# Fitting a minibinder to a flavin reductase-like protein

The binder covers a target surface where a strand carrying acidic and hydrophobic side chains lies near a short helical stretch and a methionine-bearing loop. The target is a flavin reductase like domain-containing protein, and the minibinder has 84 residues.

Target: MDTKALRQALGGFATGVCVITAPDMDHVDGHIVGMTANSFSSVSLAPALVQWCLDLKAHRYAVYAQAPKFGINILSGSQEALSRRFARENAHIIPEEGLISPLHPLRLNNVAAFLACDLYEARMLGDHLVIVGEITHFEADPAQGGLTFFRGKYGQIGALS

Starting binder: MSEEEVEEETRKIIEERRAKGSKKKNEPIRLPSPDNPGDSIVAVVQILPGDKVNVYIVKRLERKYPHVKDVIERVFEEFGFEIQ

The two are predicted to dock like this:
């Protein structure tokens, strides 16, 4: 299988972009970590389920794989820089003023939507762990447009019909 | 999912932790699910200072198998942990 060609084909499916947040319970300071993902999808409304896929080789894999509670931060169109930051291996959300919303410990400021999740199921499929969360709290900012990702490039939501 | 399977895996995790002298927090307990064959996380155990533990059952199983949490907690108590 030509994986470069496969990734190019898969990139033809435009997605939103999110940052997954989770507490690092093994760190003495209890900091929050985050990673960029575009594998988010809704799964069910009753129960309220969502999913995302965690690469088995991800930096800090164990923190995300074992998080009993985590956040899904759907990025707004203005948040490309934040997405690029949390796509890097060494990126952290550490006690950094201005990034964490006072509304929830796992919520980033200025996101288009935030989903607080309890771990519902985690299942290894191929080279990823499929993580299903049950939404326990959500917030949306309908004034925010979404950040998009298409064929390896960031974009924003354009004219809606 | 049988109580014996949950009990056996829980004991294995605690015994391995003691043998290695591990201080790792968040010990996942993985069992094959009848509905989802493969390596699935059933529970996460958070171990706190003073041998105190919190047991979090994944939400899919919590509703379907309400006794799994009790079995895990009982095994931890048998090994001297205090359930939070």
């Amino acid at each position: 299988m030509d994986t470069k060609a496969l990734r190019q084909a898969l990139g033809g499916f435009a997605t939103g972009v999110c940052v997954i947040t989770a507490p690092d319970m093994d760190h003495v300071d209890g900091h929050i970590v985050g990673m960029t993902a575009n594998s988010f999808s809704s799964v069910s409304l009753a129960p309220a389920l969502v999913q995302w896929c965690l690469d088995l080789k991800a930096h800090r894999y164990a923190v995300y794989a074992q998080a009993p509670k985590f956040g899904i931060n759907i990025l707004s169109g203005s948040q490309e820089a934040l997405s690029r930051r949390f796509a890097r291996e060494n990126a952290h959300i550490i006690p950094e003023e201005g990034l964490i919303s006072p509304l929830h410990p796992l919520r980033l400021n200025n996101v288009a939507a935030f989903l607080a999740c309890d771990l519902y199921e985690a299942r290894m499929l191929g080279d990823h762990l499929v993580i299903v969360g049950e939404i326990t709290h959500f917030e949306a900012d309908p004034a925010q447009g979404g950040l998009t990702f298409f064929r390896g490039k960031y974009g924003q939501i354009g004219a809606l019909s | 999912m049988s109580e014996e399977e949950v009990e056996e895996e829980t004991r294995k995790i605690i015994e391995e932790r003691r043998a290695k002298g591990s201080k790792k927090k968040n010990e996942p307990i993985r069992l094959p699910s009848p509905d989802n064959p493969g390596d699935s996380i059933v529970a996460v155990v958070q171990i706190l200072p003073g041998d105190k533990v919190n047991v979090y059952i994944v939400k899919r199983l919590e509703r379907k198998y309400p006794h799994v949490k009790d079995v895990i907690e009982r095994v931890f108590e048998e090994f001297g942990f205090e359930i939070q």

All structures and outcomes here are computed predictions, not assay results. Each step makes substitutions in the binder and is compared with the parent sequence, the best design so far.

## 1. K24N/R60F

Lys24 grazes target Asp26 and Gln66. Arg60, in the binder's second helix, bonds backbone to backbone with target Tyr120 and forms a salt bridge with Glu121. Is K24N/R60F predicted to improve, impair or maintain binding?

Result: It is predicted to impair binding. No reliable pose emerges; losing the salt bridge alone may not explain that.

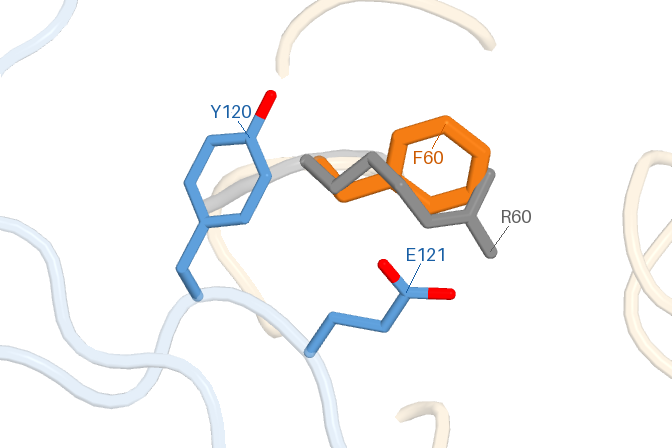
R60F near target Tyr120 and Glu121, with the old side chain gray, the new orange and the target blue. Each close-up shows one of several predicted models, with close polar atoms joined by dashes; only those that persist from model to model count as bonds in the text.

## 2. E8K/N26Q

Glu8, in the first helix, has no steady target contact; Asn26, on the first strand, rests against target Met25 and Gln66. True or false: E8K/N26Q is expected to favor binding?

Result: True, by a large predicted margin, and both substitutions are kept. Gln26 retains Met25 and hydrogen-bonds to the Gln66 backbone. Its extra reach plausibly helps, though Lys8 could contribute without touching the target.

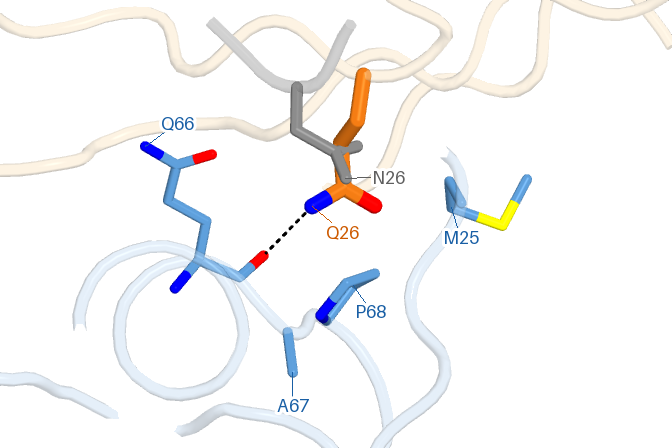
N26Q near target Met25 and Gln66.

## 3. R30N/Y56N

Arg30 brushes target Gln66, while Tyr56, on the third strand, lies against target Pro68 and Lys69. What would you anticipate from R30N/Y56N?

Result: A large predicted decline, with no dependable pose. Small, polar asparagine probably cannot replace the ring's broad packing surface.

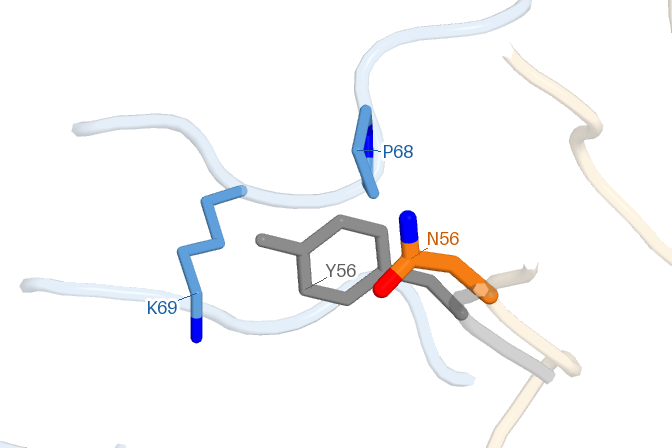
Y56N near target Pro68 and Lys69.

## 4. I41L/K59R

Loop residue Ile41 touches target Gln66. Lys59, in the second helix, lies along target Asp118 to Tyr120, bonding backbone to backbone with Leu119. Is the binder improved by I41L/K59R?

Result: It appears so in the prediction, and this becomes the parent sequence. Leu41 skims target Ala65 and Leu119. Arg59 keeps the backbone bond and forms salt bridges with target Asp118 and Glu134, suggesting that its broad guanidinium group suits this acidic pair.

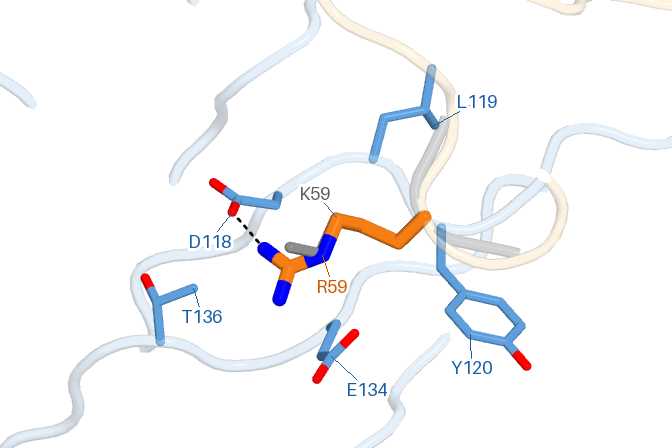
K59R near target Asp118, Leu119 and Glu134.

## 5. Q26V/R59N

Gln26 bonds to the backbone of target Gln66, and Arg59 bridges the acidic pair. Is Q26V/R59N expected to improve, impair or maintain binding?

Result: It is expected to impair binding greatly. Val26 packs but loses the hydrogen bond. Asn59 keeps its backbone bond and hydrogen-bonds to target Glu134, probably a poor replacement for charge pairing.

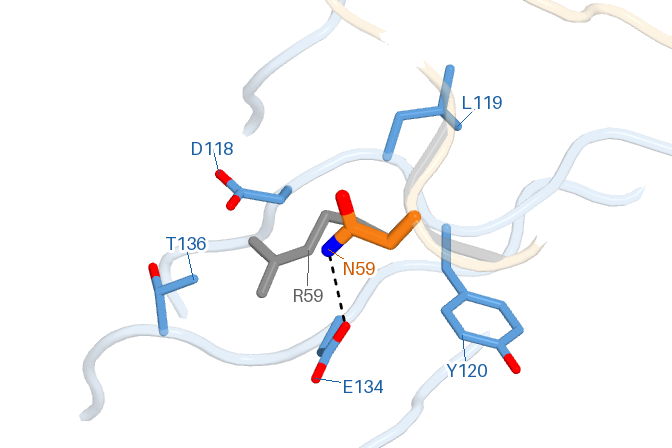
R59N near target Asp118, Leu119 and Glu134.

## 6. V58F/R59L

Loop residue Val58 sits against target Leu119, beside Arg59 and its salt bridges. True or false: V58F/R59L is predicted to favor binding?

Result: False; predicted binding is far worse, and the binder's placement is uncertain. Leucine cannot pair with acids, and phenylalanine may crowd the interface.

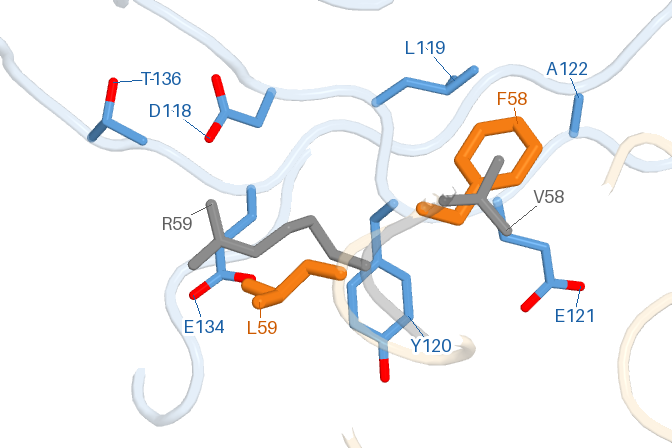
V58F/R59L overlaid on the parent's pose, near target Asp118, Leu119 and Glu134.

## 7. Q46Y/R60K

Gln46, on the second strand, touches target Met25; Arg60 pairs with target Glu121. What would you expect from Q46Y/R60K?

Result: A predicted decline. Tyr46 touches target Met25 and Pro68, and Lys60 preserves arginine's contacts. However, Gln26 loses its hydrogen bond and Arg59 its bridge to target Glu134, so the cost may arise away from the substitutions.

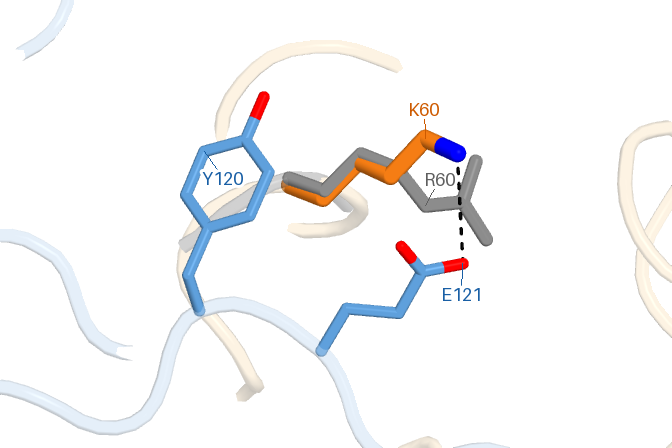
R60K near target Tyr120 and Glu121.

## 8. L48G/V58A

Leu48, on the second strand, just reaches target Met25; Val58 contacts target Leu119. Is the binder improved by L48G/V58A?

Result: It appears not; predicted binding worsens sharply, with no trustworthy pose. Both substitutions remove hydrophobic bulk, and glycine may loosen the strand.

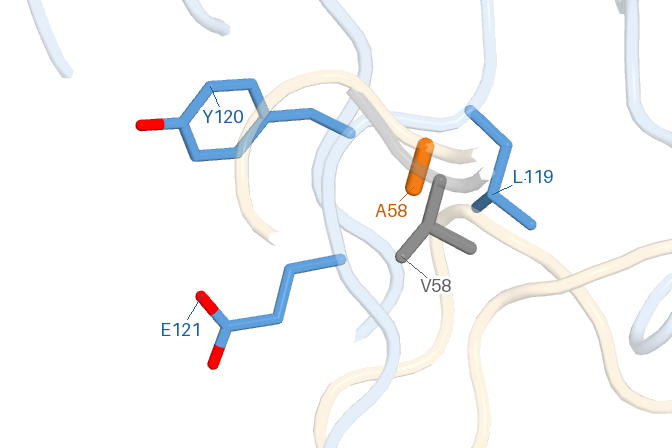
V58A overlaid on the parent's pose, near target Leu119.

## 9. R60M/E82S

Arg60 lies against target Tyr120 and pairs with Glu121; loop residue Glu82 has no lasting target contact. Is R60M/E82S predicted to improve, impair or maintain binding?

Result: It is predicted to maintain binding, and the parent sequence stays. Met60 keeps the backbone bond and packing without the salt bridge, suggesting that charge is dispensable here.

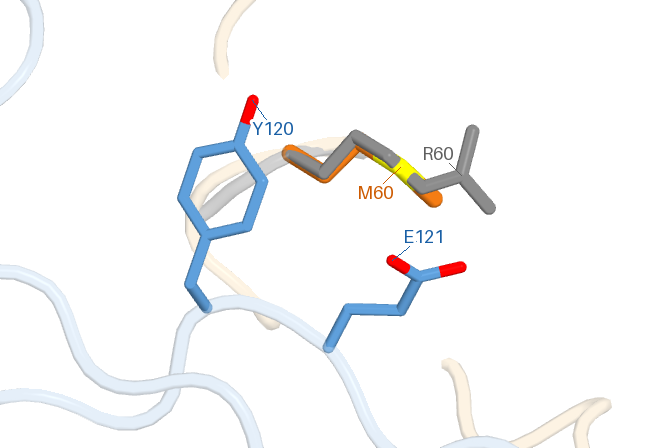
R60M near target Tyr120 and Glu121.

## 10. V58I/R59Y

Val58 meets target Leu119, and Arg59 engages target Asp118 and Glu134. True or false: V58I/R59Y is expected to favor binding?

Result: False; it is predicted to disfavor binding strongly, and no clear pose emerges. Isoleucine is a conservative change, so the lost positive charge is the likelier cause.

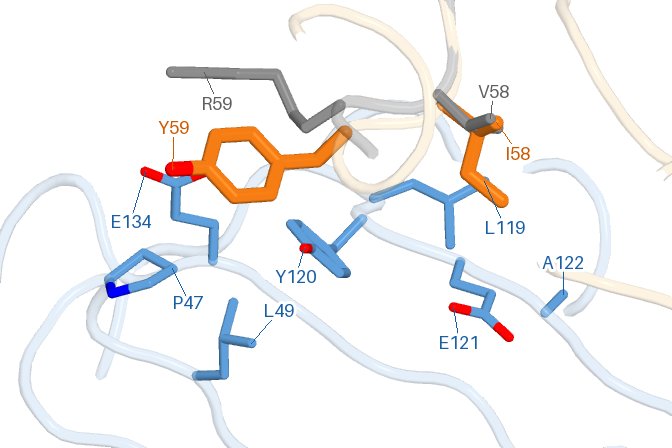
V58I/R59Y overlaid on the parent's pose, near target Leu119 and Glu134.

## 11. Q46R/R59E

Gln46 rests on target Met25, while Arg59 faces the acidic pair. If you tried Q46R/R59E, what would you anticipate?

Result: A steep predicted decline, without a reliable pose. Glu59 would probably be repelled by the target's acids.

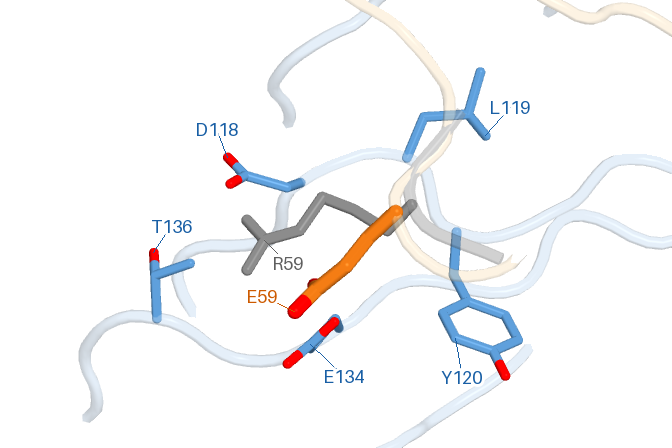
R59E overlaid on the parent's pose, near target Asp118 and Glu134.

## 12. N36D/R60G

Loop residue Asn36 lightly touches target Arg123; Arg60 covers target Tyr120 and Glu121. Is the binder improved by N36D/R60G?

Result: It appears not; computed binding is much worse and the pose unresolved. Glycine removes side-chain packing and may destabilize the helix.

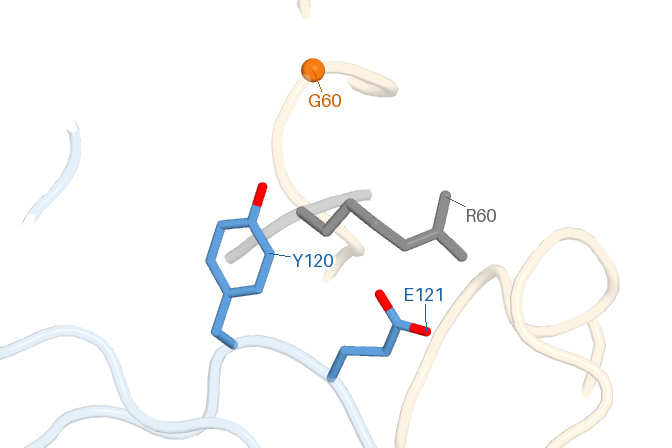
R60G overlaid on the parent's pose, near target Tyr120 and Glu121.

## 13. E27L/P34K

Neither Glu27, on the first strand, nor Pro34, in a loop, touches the target consistently. Is E27L/P34K predicted to improve, impair or maintain binding?

Result: It is predicted to improve binding, and both substitutions carry forward. Neither new residue makes steady contact. Binder Tyr56 regains packing against target Lys69, but the contacts do not clearly explain the gain.

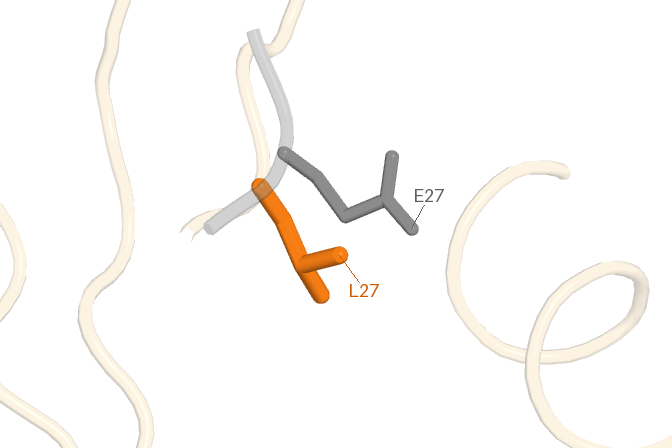
E27L, with no target residue close enough to draw.

## 14. G38M/R60Y

Loop residue Gly38 skims target Ala122 to Met124; Arg60 contacts target Tyr120 and Glu121. True or false: G38M/R60Y is expected to favor binding?

Result: False; predicted binding falls sharply. Met38 grazes only Met124, and Tyr60 keeps the packing and backbone bond without the salt bridge. Binder Asp39 no longer sits near the like-charged Glu121. These contacts explain little; perhaps the loop needs glycine's flexibility, or the ring fits poorly.

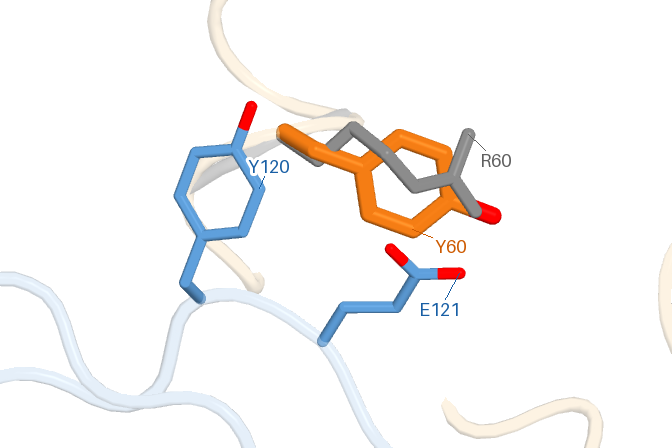
R60Y near target Tyr120 and Glu121.

## 15. R59S/R63K

Arg59 and its helix neighbor Arg63 both pair with target Glu134, and Arg59 also with Asp118. What would you anticipate from R59S/R63K?

Result: A large predicted decline. Ser59 retains the backbone bond and hydrogen-bonds to Glu134, while Lys63 loses steady contact. The missing salt bridges are the probable cause.

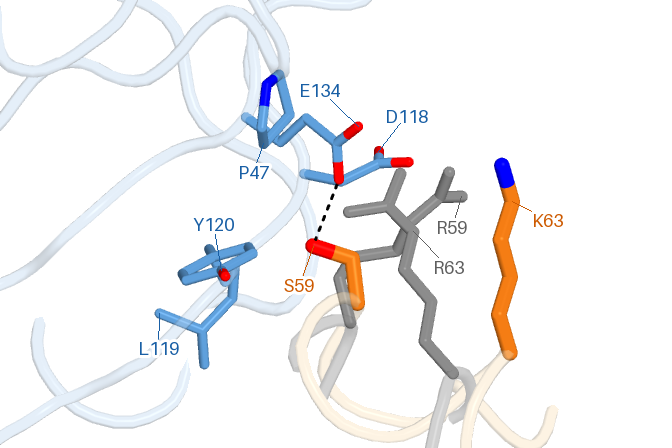
R59S/R63K near target Asp118 and Glu134.

## 16. D39Q/Q46K

Loop residue Asp39 sits near the like charge of target Glu121; Gln46 touches target Met25. Is the binder improved by D39Q/Q46K?

Result: It appears not; predicted binding is about the same, so the parent sequence stays. Gln39 meets target Arg123, Lys46 retains Met25, and binder Asn36 and Pro37 reach target Met124. Added contacts need not bring a net gain.

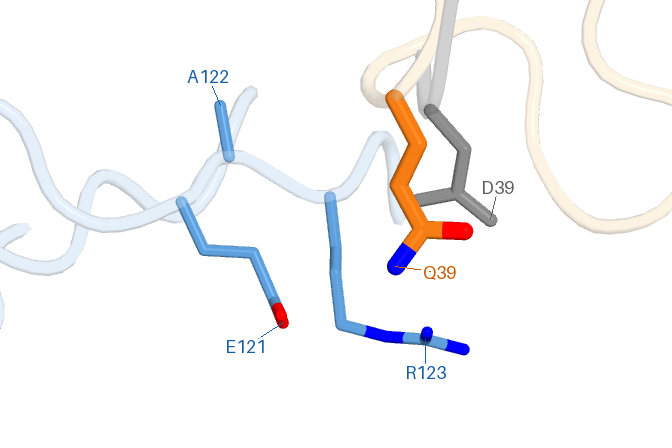
D39Q near target Glu121 and Arg123.

## 17. Y56W/R59F

Tyr56 lies on target Pro68 and Lys69, and Arg59 spans the acidic pair. Is Y56W/R59F expected to improve, impair or maintain binding?

Result: It is expected to impair binding severely, leaving no convincing pose. Phenylalanine cannot form salt bridges, and tryptophan may be too bulky.

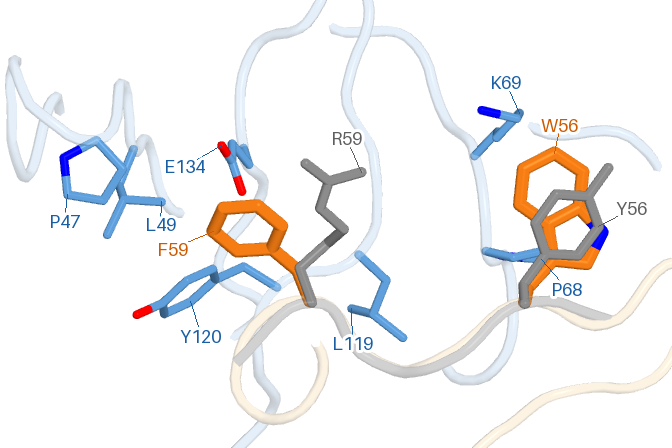
Y56W/R59F overlaid on the parent's pose, near target Pro68, Lys69 and Glu134.

## What does this target want from a binder?

The best design carries E8K/N26Q, I41L/K59R and E27L/P34K. It is predicted to bind far better than the start, with a confidently modelled interface.

Final binder: MSEEEVEKETRKIIEERRAKGSKKKQLPIRLPSKDNPGDSLVAVVQILPGDKVNVYIVRRLERKYPHVKDVIERVFEEFGFEIQ

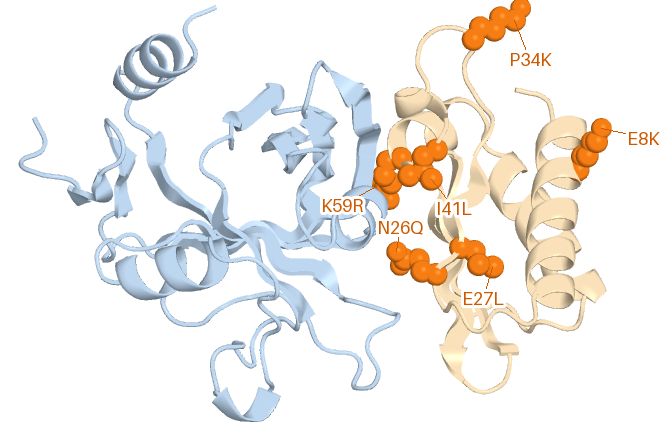
The final complex, with the target pale blue, the binder pale orange and side chains that differ from the start as orange spheres.

The predictions favor a helix whose positions 59 and 60 bond to the backbone of target Leu119 and Tyr120. Arginine suits position 59, pairing with target Asp118 and Glu134, with binder Arg63 also engaging Glu134. Position 60 seems to need a long, flexible side chain more than a charge: arginine and methionine both serve, although lysine fares worse when combined with Q46Y.

On the neighboring patch, the favored binder places Lys25, Gln26 and Gln46 against target Met25, compact nonpolar Pro28 and Val44 against target Gln66, and the Tyr56 ring against target Pro68 and Lys69. Gln26 keeps its packing in the final model, though not its hydrogen bond.

The predictions disfavor designs with neutral or acidic residues at binder position 59, glycine or aromatic rings at 60, or the tested replacements for Tyr56 and Val58. Because every step pairs substitutions, each preference at a single position remains an inference.